# Changes to a minibinder against an Actinomycetes fatty acid:CoA ligase

The target was a fatty acid:CoA ligase from Actinomycetes.

Target sequence: MARADDMIVSAGYNIAGPEVEEALLRHPDVLEAAVVGRPDERRGEIVVAHVVLREGVPRTEETVAALREFTKKEIVPYKCPREIEFTDALPRTPTGKLQRFRLRNGALQFPRD

Starting binder: SRLRLIRQAASLFLEIMFKRYPSYLEKYRDFDEDPELMDRKALQALREFYRENPEEFGRIAREVLRKHGGEYEFALREILREVRQ

Predicted structure:
Amino acid sequence: MARADDMIVSAGYNIAGPEVEEALLRHPDVLEAAVVGRPDERRGEIVVAHVVLREGVPRTEETVAALREFTKKEIVPYKCPREIEFTDALPRTPTGKLQRFRLRNGALQFPRD
Amino acid sequence: SRLRLIRQAASLFLEIMFKRYPSYLEKYRDFDEDPELMDRKALQALREFYRENPEEFGRIAREVLRKHGGEYEFALREILREVRQ
Repeated sequence: MARADDMIVSAGYNIAGPEVEEALLRHPDVLEAAVVGRPDERRGEIVVAHVVLREGVPRTEETVAALREFTKKEIVPYKCPREIEFTDALPRTPTGKLQRFRLRNGALQFPRD
Repeated sequence: SRLRLIRQAASLFLEIMFKRYPSYLEKYRDFDEDPELMDRKALQALREFYRENPEEFGRIAREVLRKHGGEYEFALREILREVRQ
């Protein structure tokens, strides 16, 4: 299921980004999710989730906390996103395939036409 | 390295273990808080589980192999050796 490109290594533990995405998508407020690794001094990488929320859901710290608590019930603690970033849309190919590489390194912005 | 494969096997095991036995999740909820202690705390959780549930330990280990592939057989064997010490 998870390809090598989609793996995150955090504190020496491998985390399949798609597994974390699937956990987030089970939450009723989550429309889309993309999970990538971001460089971190202590862990090598940390798990970062880029989330498109359903209409009407506020983009607040309370929503972040709720999503993190939800994923802790779904997957083991070290796989849970340490950071959650909300966005209007995720980068996809014309055929709809998620382009996670555009989200890596944290410095990249989601391109708009 | 061999350590990465052993960590992966432990991770897959703990995922099943914590889902099925929430009391162990609660006791070891913070095991990933300090990355320098994660390996030691993961082994401690696995050792305690083995001592209290040896037959279930075997069942979960076989489930990891069935679900994720035989490449973890060596790693799970090493884990078993460590928890029996």

All structures and binding outcomes described here came from computation, not measurement.

## The binder's loop and first helix

The first mutant combined F31N and D39E. In the starting binder, the initial baseline, loop residue F31 rested against target Y78, and D39 in the third helix hydrogen-bonded to target Y13. With both changes present, the binder's hold was predicted to loosen greatly. No reliable bound structure emerged. Either a polar residue beside Y78 or a longer acid beside Y13 could have been responsible.

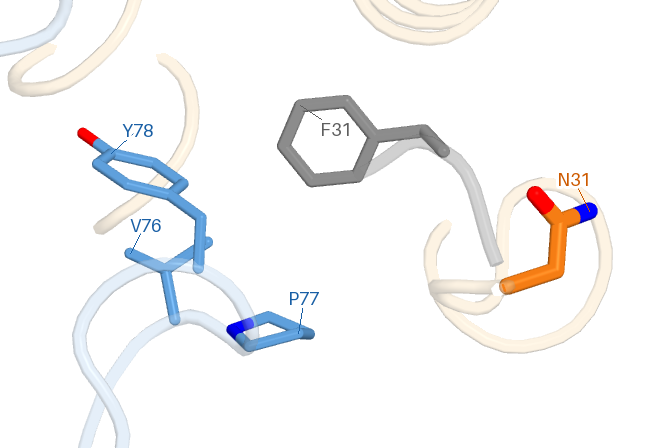
F31N overlaid on the baseline's pose near target V76, P77 and Y78, with the old side chain gray, the new one orange and target residues blue. Only one of the repeated predictions is pictured each time, with dashes for its possible hydrogen bonds; the text follows the consensus of the predictions, so the two can differ.

R7L replaced a first-helix arginine that lay against target G12 and Y13. With this change, the modelled complex seemed more loosely bound, and the binder's position became uncertain. Leucine may have lacked the reach or the polar tip suited to this spot.

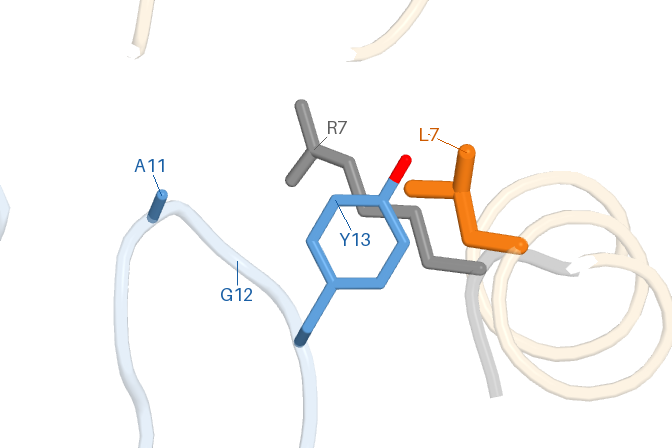
R7L beside target A11, G12 and Y13.

E15D and E33R were made together. Binder E15 formed a salt bridge with target K79 near the like-charged target E19, while binder E33 made a backbone hydrogen bond to target R43. Carrying both changes, the binder was predicted to bind much like the baseline, which was retained. These interactions all survived, suggesting that a shorter acid sufficed at 15 and that the backbone bond at 33 tolerated a charge reversal.

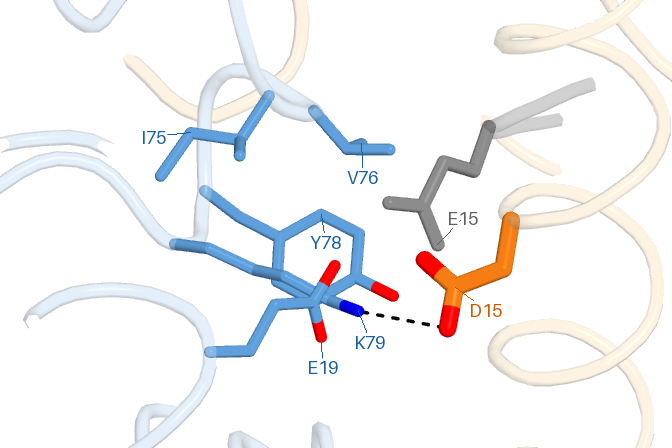
E15D among target E19, I75, V76, Y78 and K79.

E33K altered the same loop residue, with its backbone bond to target R43, on its own. The change was computed to be roughly neutral for affinity and was not kept. The bond persisted, again suggesting little dependence on the side chain. Binder F18 and F31 gained contact with target P77, while binder Q8 and M38 lost contact with target N14 and A11, respectively.

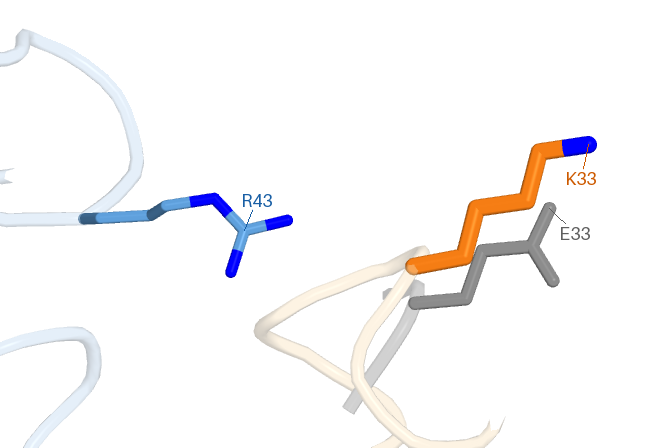
E33K next to target R43.

The next mutant paired K19N with D32I. Binder K19 had no consistent partner, whereas D32 touched target P77 and Y78, formed a salt bridge with target R82 and made a backbone hydrogen bond to target R43. Predicted engagement of the target waned sharply, leaving no dependable pose. Isoleucine cannot pair with an arginine's charge, so D32I was the likelier cause, although it was not tested alone.

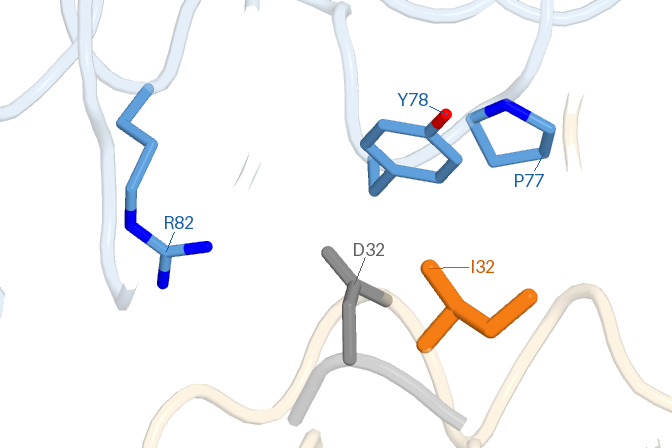
D32I near target P77, Y78 and R82.

F31K and E33M changed the binder residues that leaned on target Y78 and bonded through the backbone to target R43. When both were present, the binder's hold was predicted to weaken severely, and its placement was unresolved. Because position 33 had tolerated other residues, suspicion fell mainly on K31, which would have put a charge against an aromatic ring.

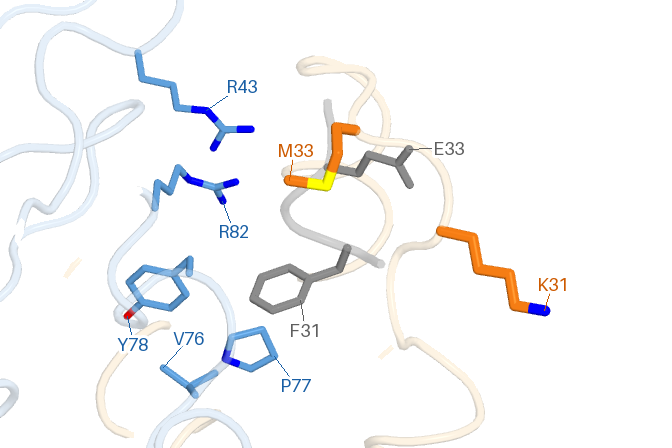
F31K and E33M overlaid on the baseline's pose near target R43, V76, P77, Y78 and R82.

R7L was then combined with A42S. Binder R7 contacted target G12 and Y13, and A42 in the third helix only grazed that tyrosine. With the pair, the modelled complex seemed far more loosely bound and had no trustworthy arrangement. The drop exceeded that for R7L alone, hinting that a small polar residue at binder position 42 added to the cost.

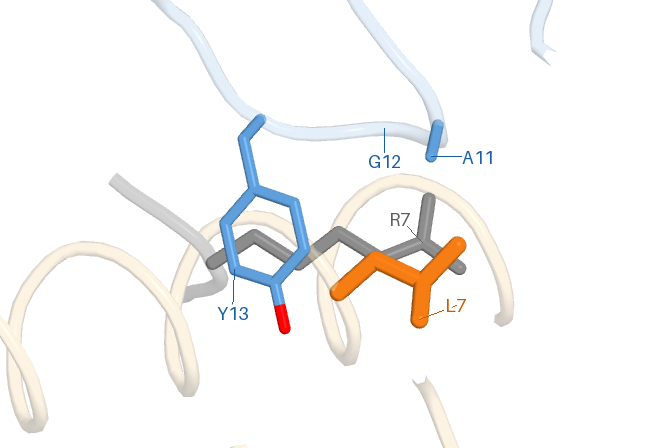
R7L, from the mutant also carrying A42S, beside target A11, G12 and Y13.

F31I exchanged the binder's aromatic ring against target Y78 for a branched aliphatic group. Carrying it, the binder was predicted to bind better, and this mutant became the baseline. I31 settled against target P77, as did binder F18, and binder L25 reached target K73, while the contact between binder Q8 and target N14 faded. A smaller side chain that was still hydrophobic may have let these neighbours sit closer.

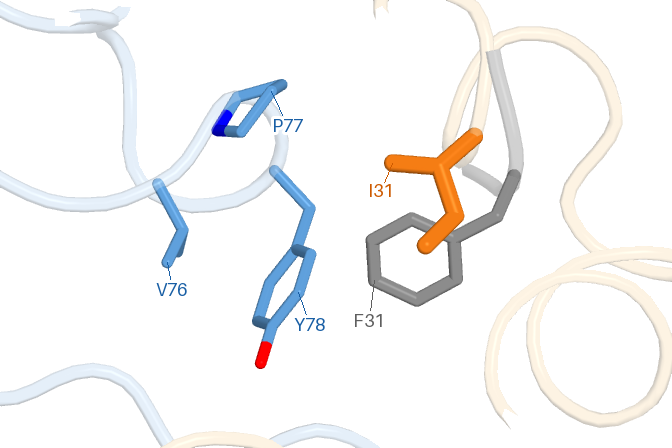
F31I beside target V76, P77 and Y78.

## The second helix and the surrounding contacts

R29W replaced a second-helix arginine that, in the new baseline, formed a salt bridge with target E69 and lay near the like-charged target K72. The change was computed to reduce affinity greatly. No credible pose was obtained, so the cause remained unclear. In this particular binder, the ring may have found no packing to compensate for the lost salt bridge.

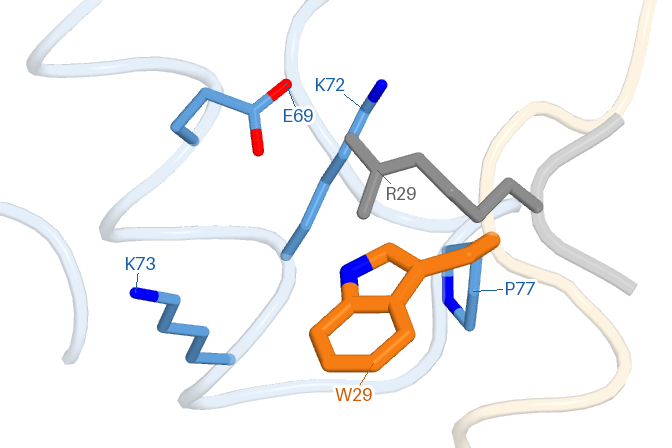
R29W near target E69, K72, K73 and P77.

E15K reversed the charge of a binder residue that paired with target K79, sat near target E19 and now also touched target I75 and V76. Predicted engagement of the target waned. K15 kept the nonpolar contacts and formed a salt bridge with E19, but the bridge to K79 was gone. Together with the earlier tolerance of aspartate, this suggested that K79 was the more valuable partner.

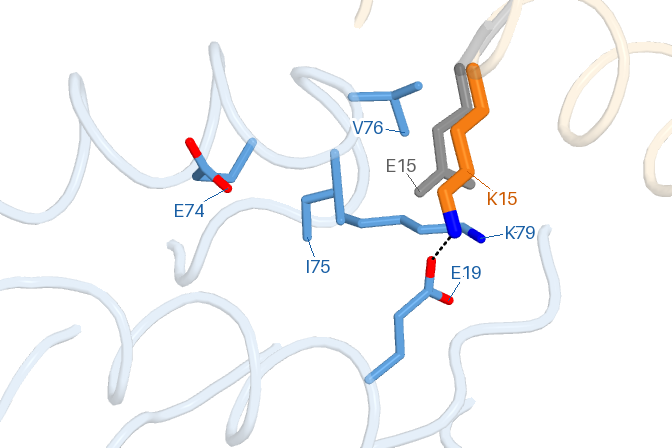
E15K among target E19, E74, I75, V76 and K79.

L25T shortened a binder side chain lying against target K73 and P77. With threonine present, the binder's hold was predicted to stay about the same, and leucine was retained. T25 touched only P77. Binder I31 shifted from P77 to target Y78, binder S11 gained a backbone hydrogen bond to Y78, and binder M38 lost target A11. The gains and losses apparently balanced.

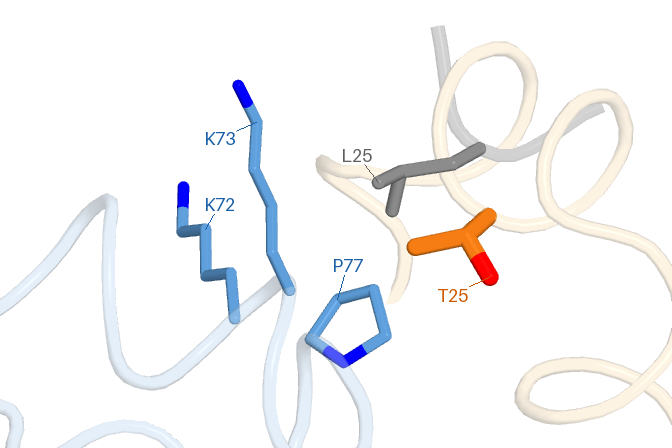
L25T near target K72, K73 and P77.

One mutant combined L3A, S11F, I31F and P35I. Binder L3 had no regular partner, S11 touched and hydrogen-bonded to target Y78, I31 met target P77, and P35 lay against target R42 and R43. With these changes, the modelled complex seemed much more loosely bound and lacked a well-defined pose. Replacing the serine's hydroxyl with a bulky ring, undoing F31I and removing the proline at the start of the third helix could each have contributed.

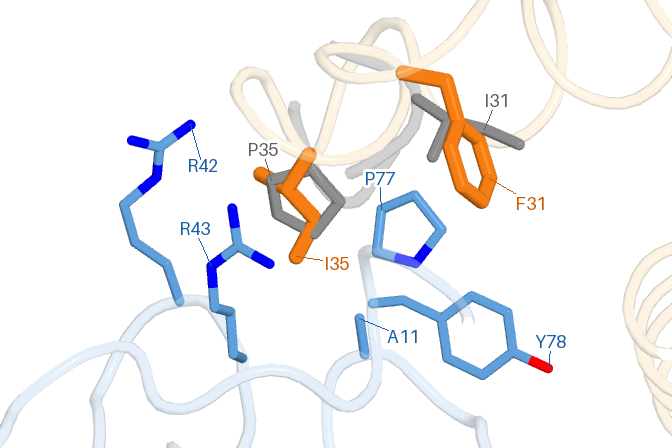
P35I and I31F near target A11, R42, R43, P77 and Y78.

Another combined Q8R, L25Y, E33F and P35D. Binder Q8 brushed target N14, L25 contacted target K73 and P77, E33 bonded through its backbone to target R43, and P35 rested on target R42 and R43. Carrying all four, the binder was predicted to bind far worse than the baseline and could not be placed reliably. Crowding by tyrosine and loss of the proline were plausible causes, but no change was isolated.

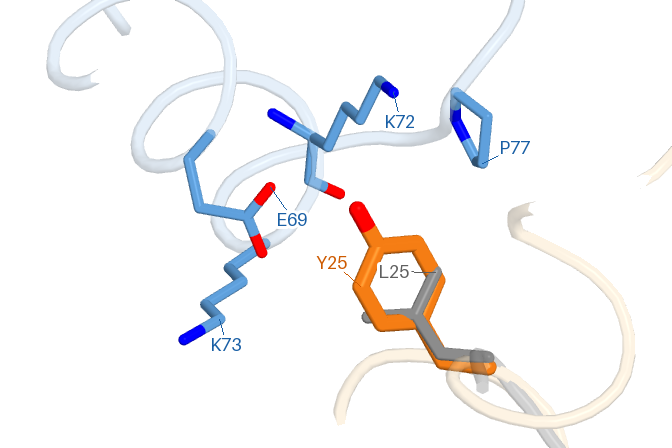
L25Y overlaid on the baseline's pose near target E69, K72, K73 and P77.

## Around target Y13 and Y78

R7W put a large ring where the binder's arginine met target G12 and Y13. It was computed to be a strongly affinity-reducing change, with no convincing bound arrangement. Since leucine had also fared poorly, this site probably favored arginine's long, flexible, charged side chain over a hydrophobic one.

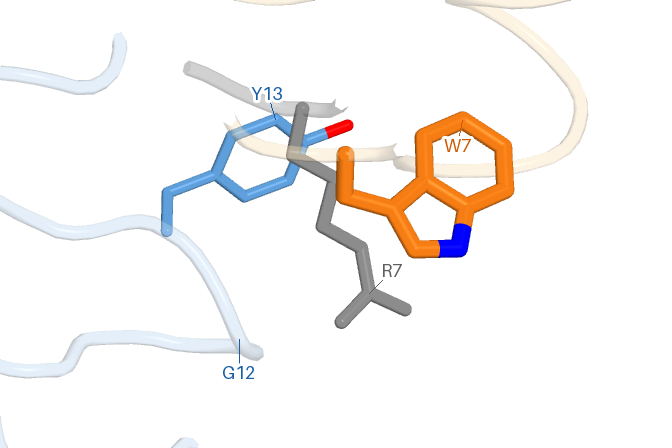
R7W beside target G12 and Y13.

M38Q and A42M lay one turn apart in the binder's third helix. M38 contacted target A11, Y13 and Y78, while A42 scarcely reached Y13. Predicted engagement of the target intensified greatly, and the double mutant became the baseline.

Q38 touched only Y13, but M42 spanned both tyrosines. Binder L14 and I31 also came against Y78, and binder S11 gained a backbone hydrogen bond to it, although I31 left target P77 and binder L25 left target K73. Moving the methionine along the helix may have enclosed Y78 more fully, but the two changes could not be credited separately.

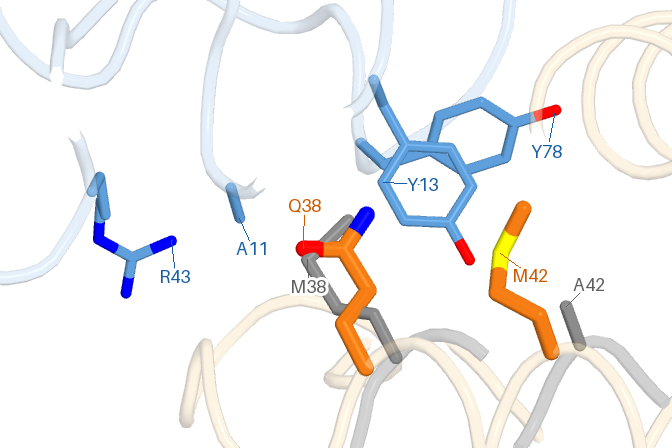
M38Q and A42M near target A11, Y13, R43 and Y78.

L14F enlarged a first-helix residue that now rested against target Y78. With phenylalanine present, the binder's hold was predicted to loosen. F14 touched target V76 instead, binder S11 lost its backbone bond to Y78, and binder E15 lost contact with V76. Binder E26 also moved away from the like-charged target E69. The ring was probably too bulky for the space beside Y78.

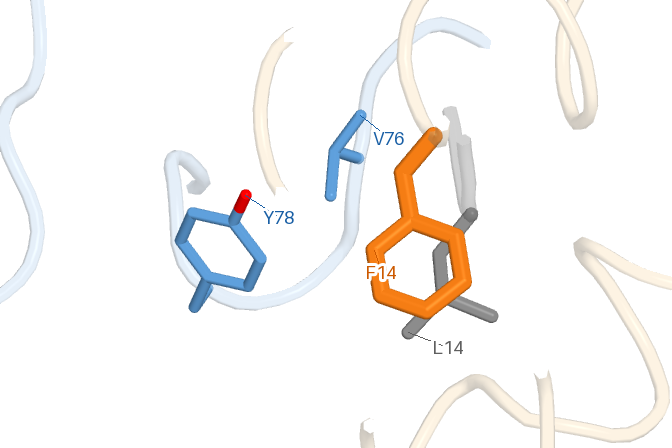
L14F beside target V76 and Y78.

## The junction of the second helix and the loop

I6L, R29W, E33R and L46M were introduced together. Binder I6 and L46 had no lasting target contacts, R29 paired with target E69 close to target K72, and E33 made its backbone bond to target R43. With these changes, the modelled complex seemed more tightly bound, and all four entered the baseline.

W29 lay across target E69, K72 and K73 and made a backbone hydrogen bond to K72. Binder D30 gained a salt bridge with K72, and binder E26 no longer sat close to E69. R33 kept the backbone bond, while L6 and M46 stayed out of steady contact. The long target side chains plausibly offered a nonpolar surface for the ring. Yet R29W alone had been strongly unfavorable earlier, so any benefit apparently depended on the accompanying changes or on M38Q and A42M.

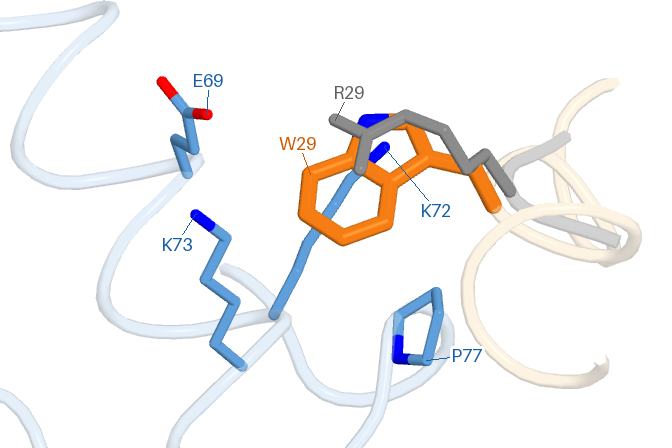
R29W among target E69, K72, K73 and P77.

I31F restored the original phenylalanine where the binder's isoleucine now touched target Y78. Carrying it, the binder was predicted to bind far worse than the baseline. F31 contacted both target P77 and Y78, and binder R4 gained a hydrogen bond to target N14. However, binder L14 and M42 lost contact with Y78, and binder S11 lost its backbone bond to it. The larger ring seemed to displace several partners of the tyrosine, consistent with the earlier preference for isoleucine.

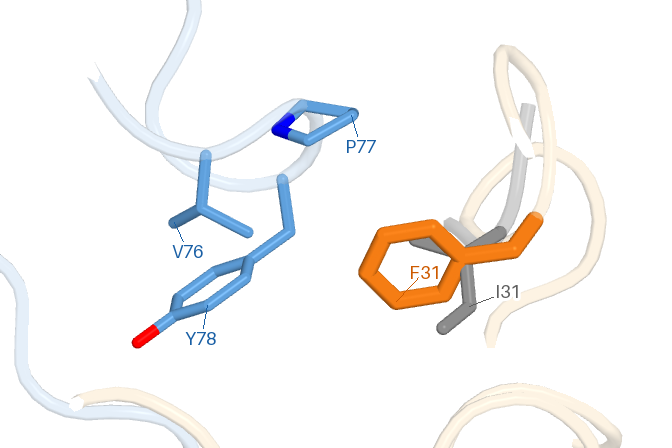
I31F beside target V76, P77 and Y78.

## What the target wants from a binder

The best design carried I6L, R29W, F31I, E33R, M38Q, A42M and L46M. It was predicted to bind far better than the starting binder, with a confidently modelled interface.

Final binder: SRLRLLRQAASLFLEIMFKRYPSYLEKYWDIDRDPELQDRKMLQAMREFYRENPEEFGRIAREVLRKHGGEYEFALREILREVRQ

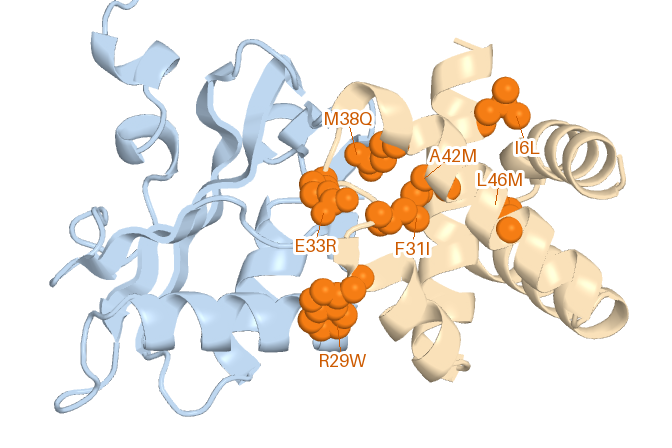
The whole final complex, with the target pale blue, the binder pale orange and side chains that differ from the start shown as orange spheres.

The predictions favored surrounding target Y78 with aliphatic side chains, binder L14, I31 and M42, alongside a hydrogen-bonding S11. Target Y13 was covered by binder R7, Q38, D39 and M42, with Q38 and M42 supported only as a pair. Binder F18 and L25 lay over the target's V76 and P77 patch, where threonine was also tolerated at 25.

Around this core, the favored design set acids against the target's basic residues: binder E15 with K79, D30 with K72, D32 with R82 and D34 with R42. Binder P35 rested on target R42 and R43. Position 33 bonded through its backbone and accepted either charge, while tryptophan at 29 suited the target's E69, K72 and K73 surface only in combination with other changes.

The predictions argued against phenylalanine at binder positions 14 and 31, leucine or tryptophan at 7, and lysine at 15. Polar residues at 31 and replacements of S11, D32 or P35 also appeared unfavorable, though these were seen only in mutants with several changes.